A small helical protein rich in alanine, glycine and arginine sets a binder an awkward chemical problem. Alanine and glycine offer little side chain to grip, while arginine is long, flexible and costly to bury without a partner for its charge. The target here is such a protein, an HTH luxR-type domain-containing protein from Tessaracoccus, possibly represented by just one of its domains. The binder is a nanobody of 122 residues.

Target sequence: MGQRLARYPGLVVAPNPVAGGVDGALTRRQREVLQALAEGGTMADVARRLVVSTETVRSTAKAAYKRLGAGDRAGALAIARARGLI

Starting nanobody: QVQLVESGGGSVQAGGSLRLSCAASGSSSRFSFNGWYRQAPGKQRELVAAIDGRGNTYYADFVKGRFTISRDNAKNTVYLQMNSLKPEDTAVYYCKAAEVDSRTGRWEDEYWGQGTQVTVSS

Computed backbone of the complex, before any changes:
């Protein structure tokens, strides 16, 4: 995606939105999970890479989808790219 | 060959409303991503609103409930209803349509409109 133009909707976040500050932006763990999924891995692949259970990855991803207003993986990753988060 | 044509831009006074339309021509299916972006002079292009293939919507923070994105699949047209316009909304507005890879979210087929000017005077 070409430009990193905007901050998150309804939120103003620091340049490092995964640093754990107060915001409606993605948490650090949420961003890590989305980044790994964006590389094409399954939930299990991401779980191995991040050294967590697959269920933890699924729940983290669902929370990230909700924050992005997306209903599924494809939509969430597309929105995240459009917003410059990944 | 898909082409996106924006319309509905123009000049209005602050507090006014405009409805932008983005009509897709060609024989393509419904897109998995439709978005409106804007670019003001000297600024980077930024996402304003988006709608995915399932109808989920996203709005940038600065919209604050003033804009609504919608899609009419029968007409292959995406709309941006802009209410309570402010001078800082002045920009060229671009529509985007894309297919996205279901695993990575990367743009597989990506199309942009030519842009339509929106000018909001105080």
């Amino acid at each position: 995606m070409g430009q990193r133009l905007a901050r998150y909707p309804g939120l103003v976040v620091a340049p490092n939105p995964v640093a754990g500050g107060v915001d409606g932006a993605l948490t650090r763990r949420q961003r890590e999970v989305l980044q790994a999924l964006a590389e094409g891995g399954t939930m299990a692949d991401v779980a191995r890479r991040l050294v967590v259970s697959t269920e933890t990855v699924r729940s983290t991803a669902k929370a990230a989808y909700k924050r992005l207003g997306a209903g599924d993986r494809a939509g969430a990753l597309a929105i995240a790219r459009a917003r410059g988060l990944i | 060959q898909v082409q996106l044509v924006e319309s509905g831009g123009g000049s209005v006074q602050a507090g006014g409303s405009l409805r932008l339309s983005c009509a897709a021509s060609g024989s393509s299916s419904r897109f998995s991503f439709n978005g409106w972006y804007r670019q003001a002079p000297g600024k980077q292009r930024e996402l304003v609103a988006a709608i995915d293939g399932r109808g989920n919507t996203y709005y940038a923070d600065f919209v604050k409930g003033r804009f609504t994105i919608s899609r009419d699949n029968a007409k292959n047209t995406v709309y941006l209803q802009m209410n309570s316009l402010k001078p800082e909304d002045t920009a060229v507005y671009y529509c985007k349509a894309a297919e996205v890879d279901s695993r990575t979210g990367r743009w597989e087929d990506e199309y942009w409109g030519q842009g339509t000017q929106v000018t909001v005077s105080s």

Every structure and binding outcome below is a computed prediction, and none has been measured. Residues are numbered sequentially along each chain, without an antibody numbering scheme. Each round mutates the incumbent, the best nanobody so far, and compares the variant with it. The starting design cannot be placed on the target with confidence.

## Round 1: Ser102

The first mutation, Ser102 to Glu, lies in the nanobody's CDR3, where the serine has no assignable contacts. Applied to this binder, it is predicted to be roughly neutral for binding the target. The placement remains uncertain, so an extra negative charge here seems insufficient to anchor the nanobody. The starting design remains the incumbent.

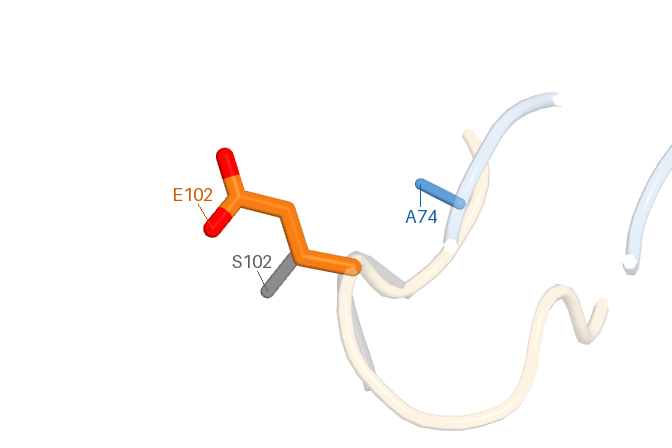
Ser102 to Glu near target Ala74, with the old side chain in gray, the new one in orange and target residues in blue. These views use one predicted model apiece and draw its polar contacts as dashes; the description keeps to bonds found in a majority of the models.

## Round 2: Asp101, Arg103 and Trp107

Three CDR3 residues without established contacts change together: Asp101 to Lys, Arg103 to Thr and Trp107 to Gln. The variant is expected to lose affinity for the target. It too lacks a reliable placement, so contacts cannot explain the loss and no single mutation can be blamed. All three are discarded.

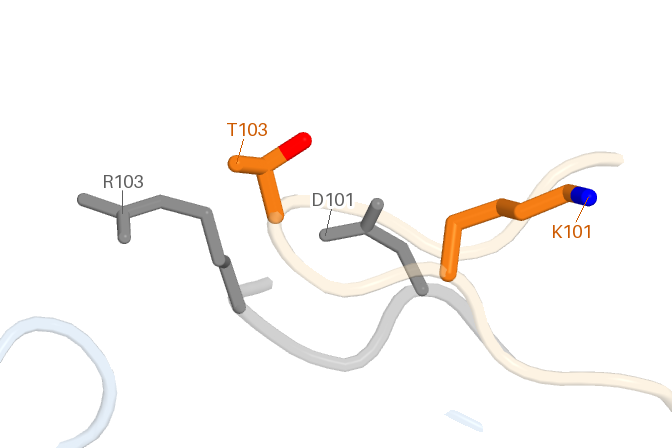
Arg103 to Thr and Asp101 to Lys, with no target residue close enough to be drawn.

## Round 3: Phe33

Phe33 to Asp replaces a CDR1 aromatic ring, whose partners are so far unknown, with a short acid. On this prediction, the mutation would make binding weaker. No trustworthy complex emerges. Giving up a nonpolar surface may be the cost, but that is only a chemical inference. Phe33 stays.

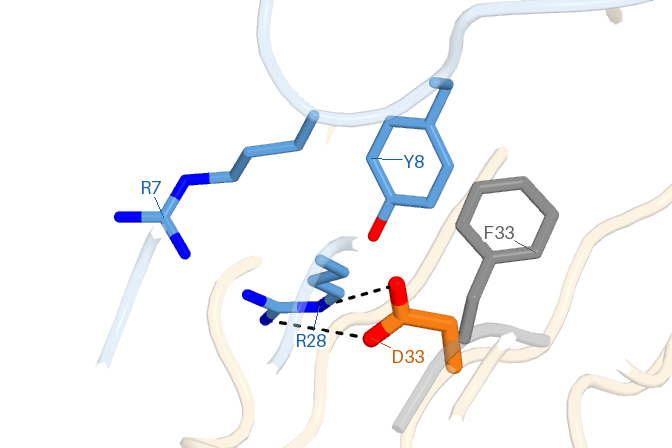
Phe33 to Asp, with target Arg7, Tyr8 and Arg28.

## Round 4: Asp52

Asp52 to Leu exchanges a CDR2 acid, again without defined contacts, for a hydrocarbon side chain. The change is predicted to be highly beneficial for binding.

A defined complex now appears, with Leu52 resting against target Ala70, Gly75 and Ile79, where a loop meets a helix. These side chains offer a carboxylate nothing in return for the water it would shed. Leucine probably succeeds because it can cover the patch without that penalty. The variant becomes the incumbent.

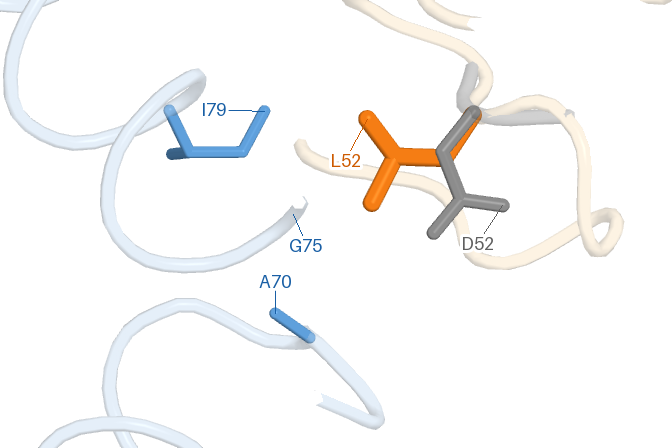
Asp52 to Leu, with target Ala70, Gly75 and Ile79.

## Round 5: Leu52

Leu52 to Val shortens the CDR2 side chain that covers target Ala70, Gly75 and Ile79. The valine variant is expected to lose affinity.

Val52 keeps target Gly75 and Ile79 but trades Ala70 for Ala78, and the nanobody shifts. Its Asn56 gains contact with target Ala70 and hydrogen bonds to Asp72 and the Gly71 backbone, while its Arg54 loses a salt bridge to Asp72. Nonpolar character alone is apparently not enough, and leucine's reach may set the position of the whole loop. Leu52 is retained.

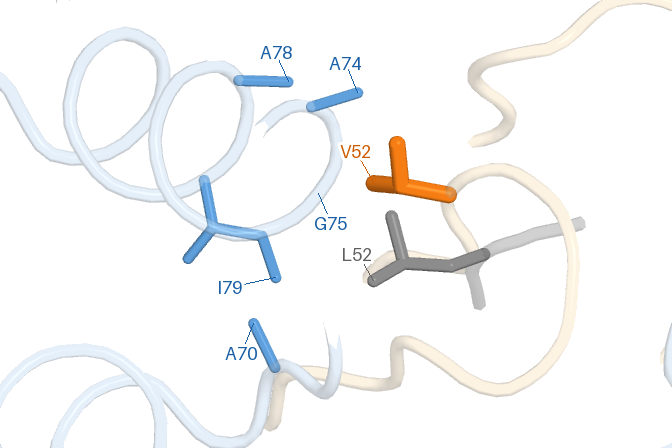
Leu52 to Val, with target Ala70, Ala74, Gly75, Ala78 and Ile79.

## Round 6: Gly55

Gly55 to Asp adds a charged side chain at a CDR2 position that only grazes target Val12. As modelled, the mutation would make binding weaker.

Asp55 finds no lasting partner and the binder moves, separating its Leu52 from target Ala70 and its Arg54 from target Asp72. Glycine may allow a loop shape that supports both contacts, or the new acid may compete for Arg54. The incumbent stands.

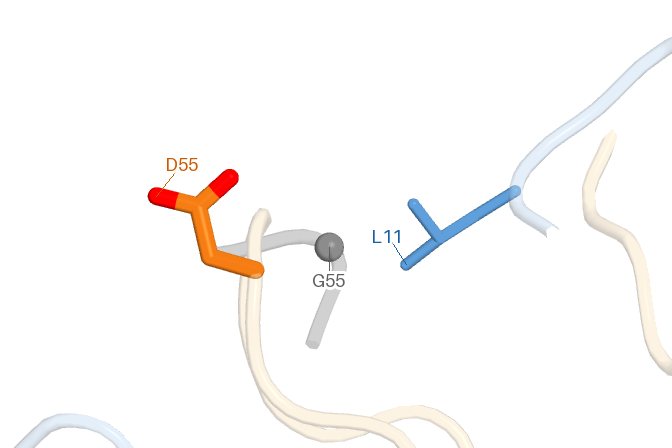
Gly55 to Asp, with target Leu11.

## Round 7: Tyr58, Tyr59 and Arg106

This round combines Tyr58 to Thr and Tyr59 to Val in CDR2 with Arg106 to Glu in CDR3. Tyr58 lies against target Ile79 and Arg83 and hydrogen bonds to the latter. Tyr59 bonds to the backbone of target Ala14 and touches Asn16 and Pro17. Arg106 leans on target Arg81 despite their like charges. Applied together, the mutations are predicted to be beneficial for binding.

Thr58 keeps target Ile79 and hydrogen bonds to the Leu68 backbone. Val59 has no steady partner, and Glu106 only brushes target Arg81. The nanobody resettles, bringing its framework Leu47 against target Arg83 and its Asn56 against target Ala70. Smaller side chains may permit a better seating, although this round cannot apportion the credit. All three mutations enter the incumbent.

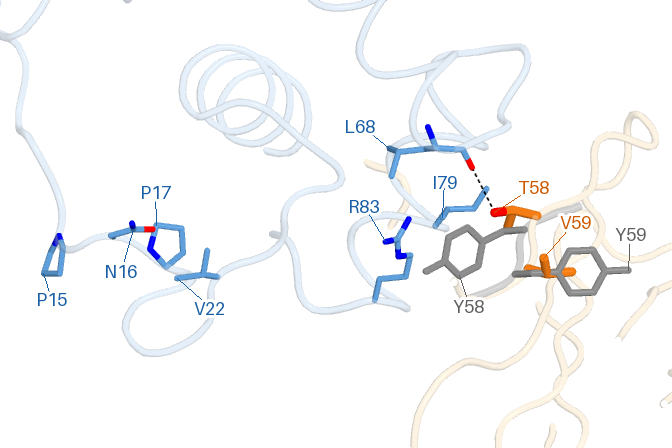
Tyr58 to Thr and Tyr59 to Val, with target Asn16, Pro17, Leu68, Ile79 and Arg83 among the residues drawn.

## Round 8: Glu106

Glu106 to Arg restores the original CDR3 residue where glutamate skims target Arg81. The variant is expected to keep about the affinity of the incumbent.

Arg106 again lies against the like-charged target Arg81. Binder Phe33 loses target Ala82, Leu47 loses target Arg83, and the Gly105 backbone loses its hydrogen bond to target Arg81, all at little apparent cost. The previous round's predicted gain therefore probably owes more to the CDR2 mutations than to relief of charge repulsion. Glu106 stays.

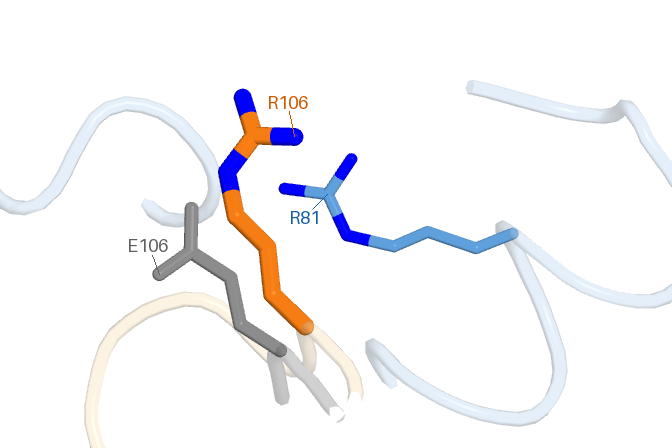
Glu106 to Arg, with target Arg81.

## Round 9: Phe33, Arg54 and Thr104

Each CDR receives a mutation: Phe33 to Ser, Arg54 to Gly and Thr104 to Leu. Phe33 covers target Ala82, and Arg54 pairs with target Asp72. Thr104 sits against target Ala38 and makes a backbone hydrogen bond to Arg81. On this prediction, the combination would make binding far weaker.

The complex is no longer well defined. A ring and a salt bridge have been removed and a CDR3 contact altered, and any of these could be responsible. None of the mutations is kept.

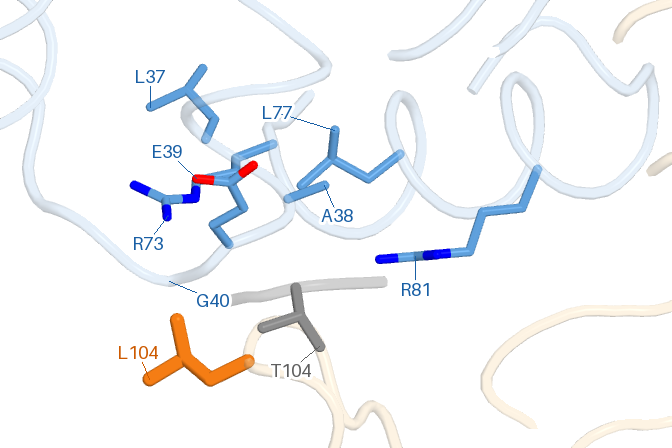
Thr104 to Leu, with surrounding target residues including Ala38, Leu77 and Arg81.

## Round 10: Thr104

Thr104 to Gln changes only the CDR3 residue that meets target Ala38 and Arg81. Applied to this binder, it is predicted to be severely detrimental to binding.

The nanobody can no longer be placed reliably, which shows that position 104 is sensitive by itself. Threonine's branched, hydroxyl-bearing side chain may help shape the loop, but no new contacts are available to test that idea. Thr104 remains.

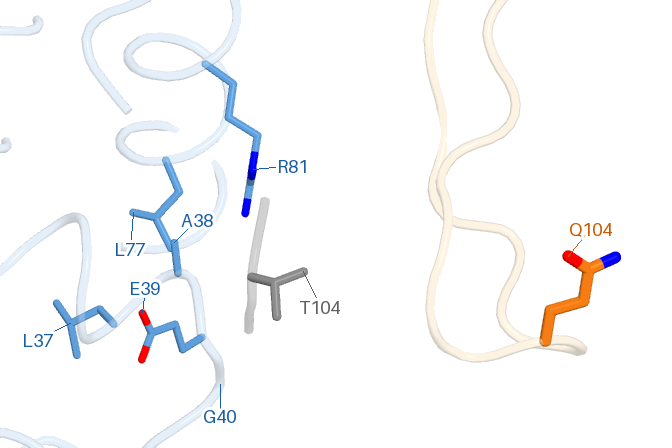
Thr104 to Gln, with target Leu37, Ala38, Glu39, Gly40, Leu77 and Arg81.

## Round 11: Glu106

Glu106 to Tyr puts an aromatic ring at the CDR3 position in slight contact with target Arg81. The tyrosine variant is expected to lose affinity.

Tyr106 does settle against target Arg81. Binder Thr58 gains a hydrogen bond to target Arg83, while Leu47 loses its contact with that residue. Since the Leu47 contact also vanishes harmlessly in round 8, these changes do not explain the result. The incumbent is unchanged.

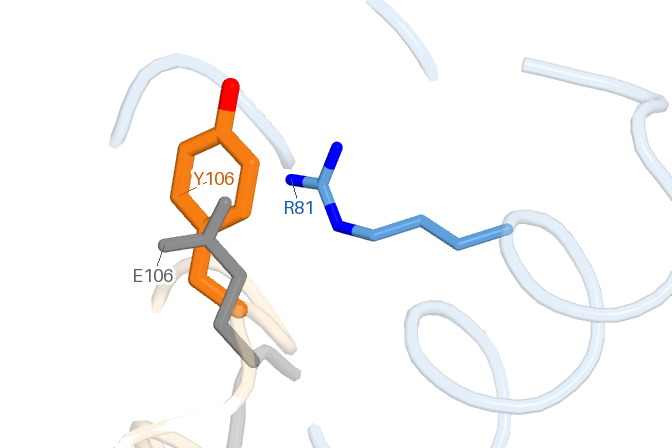
Glu106 to Tyr, with target Arg81.

## Round 12: Glu106

Glu106 to Asp shortens the same CDR3 acid, at the fringe of target Arg81, by one methylene group. As modelled, this would make binding essentially no different.

Asp106 forms a salt bridge with target Arg81. An exposed ion pair often gains little over hydration of the separate charges, which could explain why aspartate, glutamate and arginine fare alike here. Glu106 is kept.

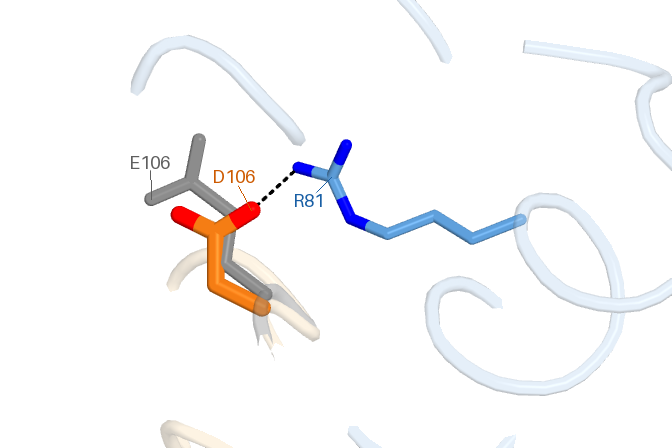
Glu106 to Asp, with target Arg81.

## Round 13: Gly105

Gly105 to Arg places a long, charged side chain on the CDR3 residue whose backbone hydrogen bonds to target Arg81. The mutation is predicted to be strongly detrimental to binding.

No dependable arrangement of the two proteins survives. Glycine probably lets the loop approach the target helix more closely than a large residue can, and a positive charge beside target Arg81 may add to the difficulty. Gly105 stays.

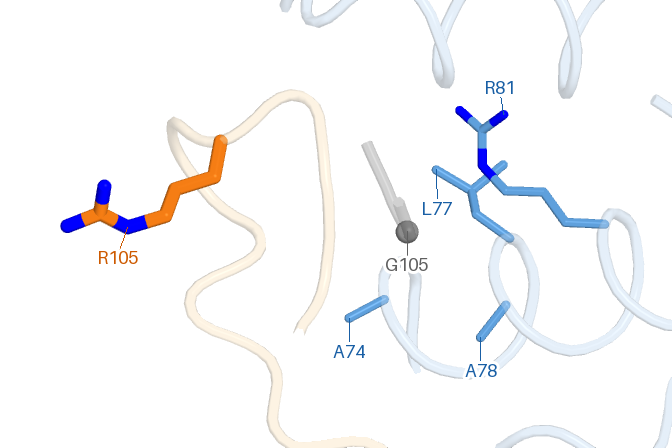
Gly105 to Arg, with target Ala74, Leu77, Ala78 and Arg81.

## Round 14: Asn56

Asn56 to Leu swaps a CDR2 amide lying against target Ala70 for a hydrocarbon of similar size. The variant is expected to lose much of its affinity.

Leu56 still touches target Ala70, but the salt bridge between binder Arg54 and target Asp72 disappears, as it does in rounds 5 and 6. Asparagine may help organize this polar edge of the interface, and it is retained.

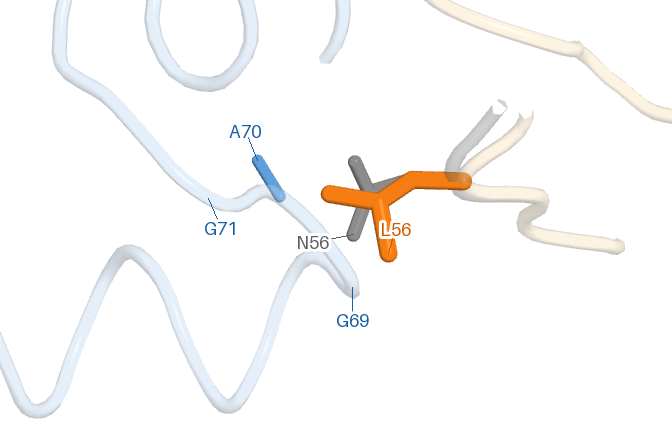
Asn56 to Leu, with target Gly69, Ala70 and Gly71.

## Round 15: Trp107

Trp107 to Phe reduces the CDR3 ring system that lies across target Ala78 and Ala82. On this prediction, the mutation would make binding stronger.

Phe107 covers the same alanines, although the binder's Gly105 backbone gives up its hydrogen bond to target Arg81. The contact changes do not account for the improvement. The smaller ring may simply fit this shallow helical face more comfortably. The variant becomes the incumbent.

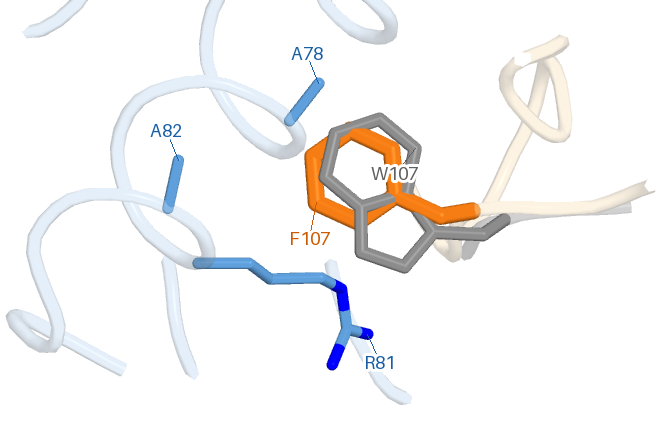
Trp107 to Phe, with target Ala78, Arg81 and Ala82.

## Round 16: Gly105

Gly105 to Ile introduces a branched, nonpolar side chain where CDR3 now passes lightly over target Ala74, Leu77, Ala78 and Arg81. Applied to this binder, it is predicted to be very detrimental to binding.

The placement again becomes uncertain. Because isoleucine and arginine fare alike, lack of space or a need for glycine's backbone flexibility is a likelier cause than charge. The incumbent keeps Gly105.

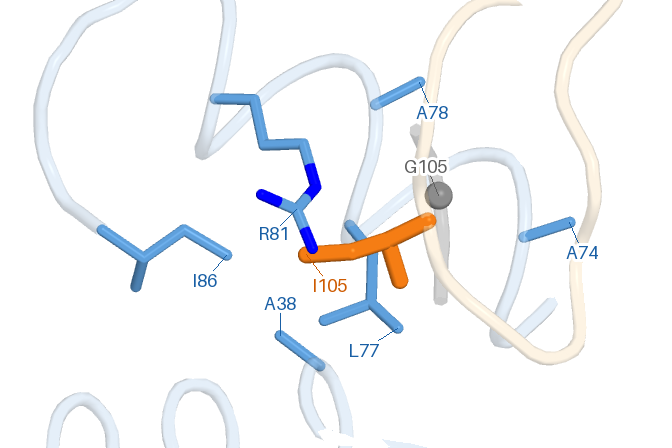
Gly105 to Ile, with target Ala38, Ala74, Leu77, Ala78, Arg81 and Ile86.

## Round 17: Asn56, Ser102 and Thr104

Asn56 to Leu in CDR2 is now combined with Ser102 to Ala and Thr104 to Lys in CDR3. Asn56 contacts target Ala70, Ser102 skirts target Arg73 and Ala74, and Thr104 engages target Ala38 and Arg81. The variant is expected to lose affinity.

Leu56 and Ala102 keep their predecessors' contacts, as does Lys104, which also reaches target Glu39 and Gly40. Binder Phe33 gains target Ile79, and Thr58 and the Val59 backbone hydrogen bond to target Arg83, which Leu47 leaves.

The predicted loss is milder than for Leu56 alone in round 14, though the incumbent has since changed and the individual effects cannot be separated. Lysine's accommodation does suggest that length alone is not the obstacle at position 104. The mutations are discarded.

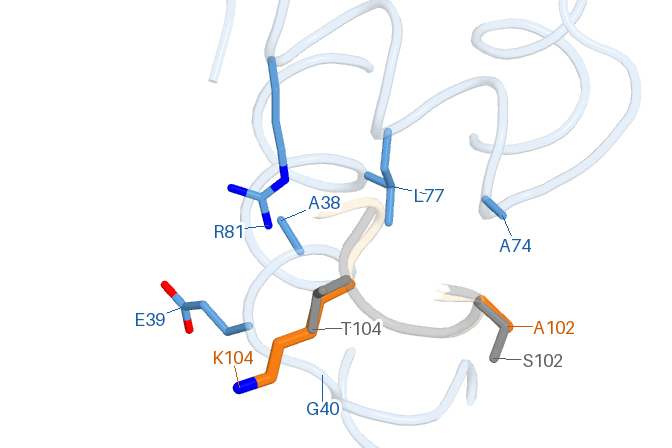
Thr104 to Lys and Ser102 to Ala, with target Ala38, Glu39, Gly40, Ala74, Leu77 and Arg81.

## Round 18: Phe33, Thr58 and Thr104

The mutations are Phe33 to Trp in CDR1, Thr58 to Asp in CDR2 and Thr104 to Ile in CDR3. Phe33 rests on target Ala82, Thr58 meets target Ile79 and the Leu68 backbone, and Thr104 meets target Ala38 and Arg81. As modelled, the three would make binding far weaker.

The variant has no clear position on the target. A larger ring, a charge beside target Ile79 and the loss of Thr104's hydroxyl are all plausible causes, and none is isolated. The incumbent stands.

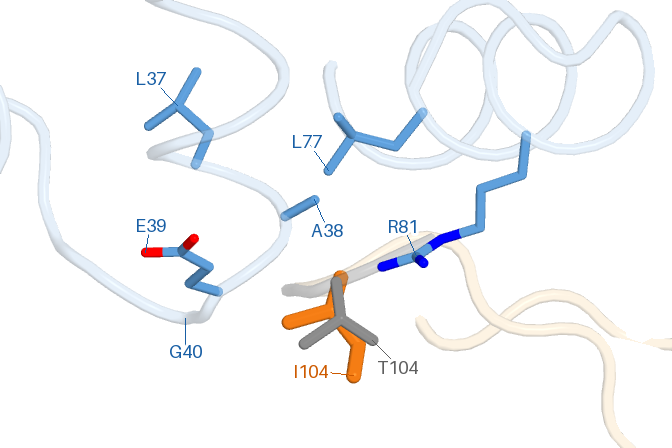
Thr104 to Ile, with target Leu37, Ala38, Glu39, Gly40, Leu77 and Arg81.

## The resulting interface

The best design overall is the round 15 variant, carrying Asp52 to Leu, Tyr58 to Thr, Tyr59 to Val, Arg106 to Glu and Trp107 to Phe. It is predicted to bind far better than the starting nanobody, through a confidently modelled interface.

Final nanobody: QVQLVESGGGSVQAGGSLRLSCAASGSSSRFSFNGWYRQAPGKQRELVAAILGRGNTTVADFVKGRFTISRDNAKNTVYLQMNSLKPEDTAVYYCKAAEVDSRTGEFEDEYWGQGTQVTVSS

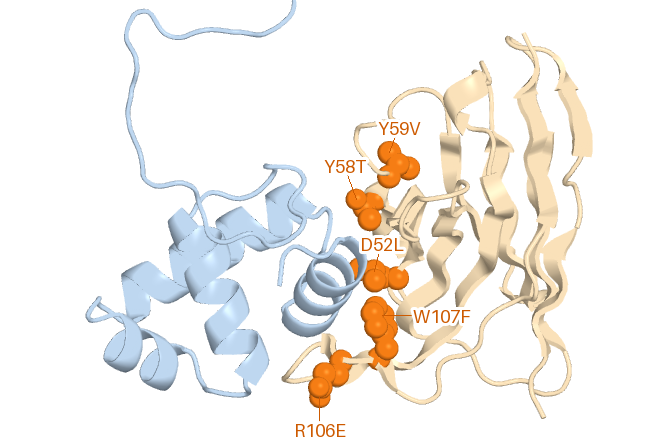
The whole final complex, with the target in pale blue, the binder in pale orange and side chains that differ from the start as orange spheres.

The predictions favor nonpolar side chains of well-matched size over the target helix running through Ala74, Gly75, Ala78, Ile79 and Ala82. Binder position 52 prefers leucine to aspartate or valine, and position 107 prefers phenylalanine to tryptophan. The binder's Val100 covers target Ala74 and Ala78, while its Phe33 and framework Tyr37 and Leu47 gather around target Ala82. Of these supporting residues, only Phe33 is ever mutated.

Around that core, the favored binder pairs Arg54 with target Asp72, keeps Asn56 against target Ala70, and reaches the backbone of target Leu68 with Thr58. In CDR3, the backbones of Arg103 and Thr104 hydrogen bond to target Arg73 and Arg81 respectively, with threonine the best residue tried at 104.

The predictions argue against replacing the binder's Gly55 with an acid or its Gly105 with a bulky residue, and against CDR2 mutations that break the salt bridge to target Asp72. At binder position 106, charge matters little and tyrosine is disfavored. In these models, the target rewards a close fit to its small nonpolar residues more than extra contacts at the rim.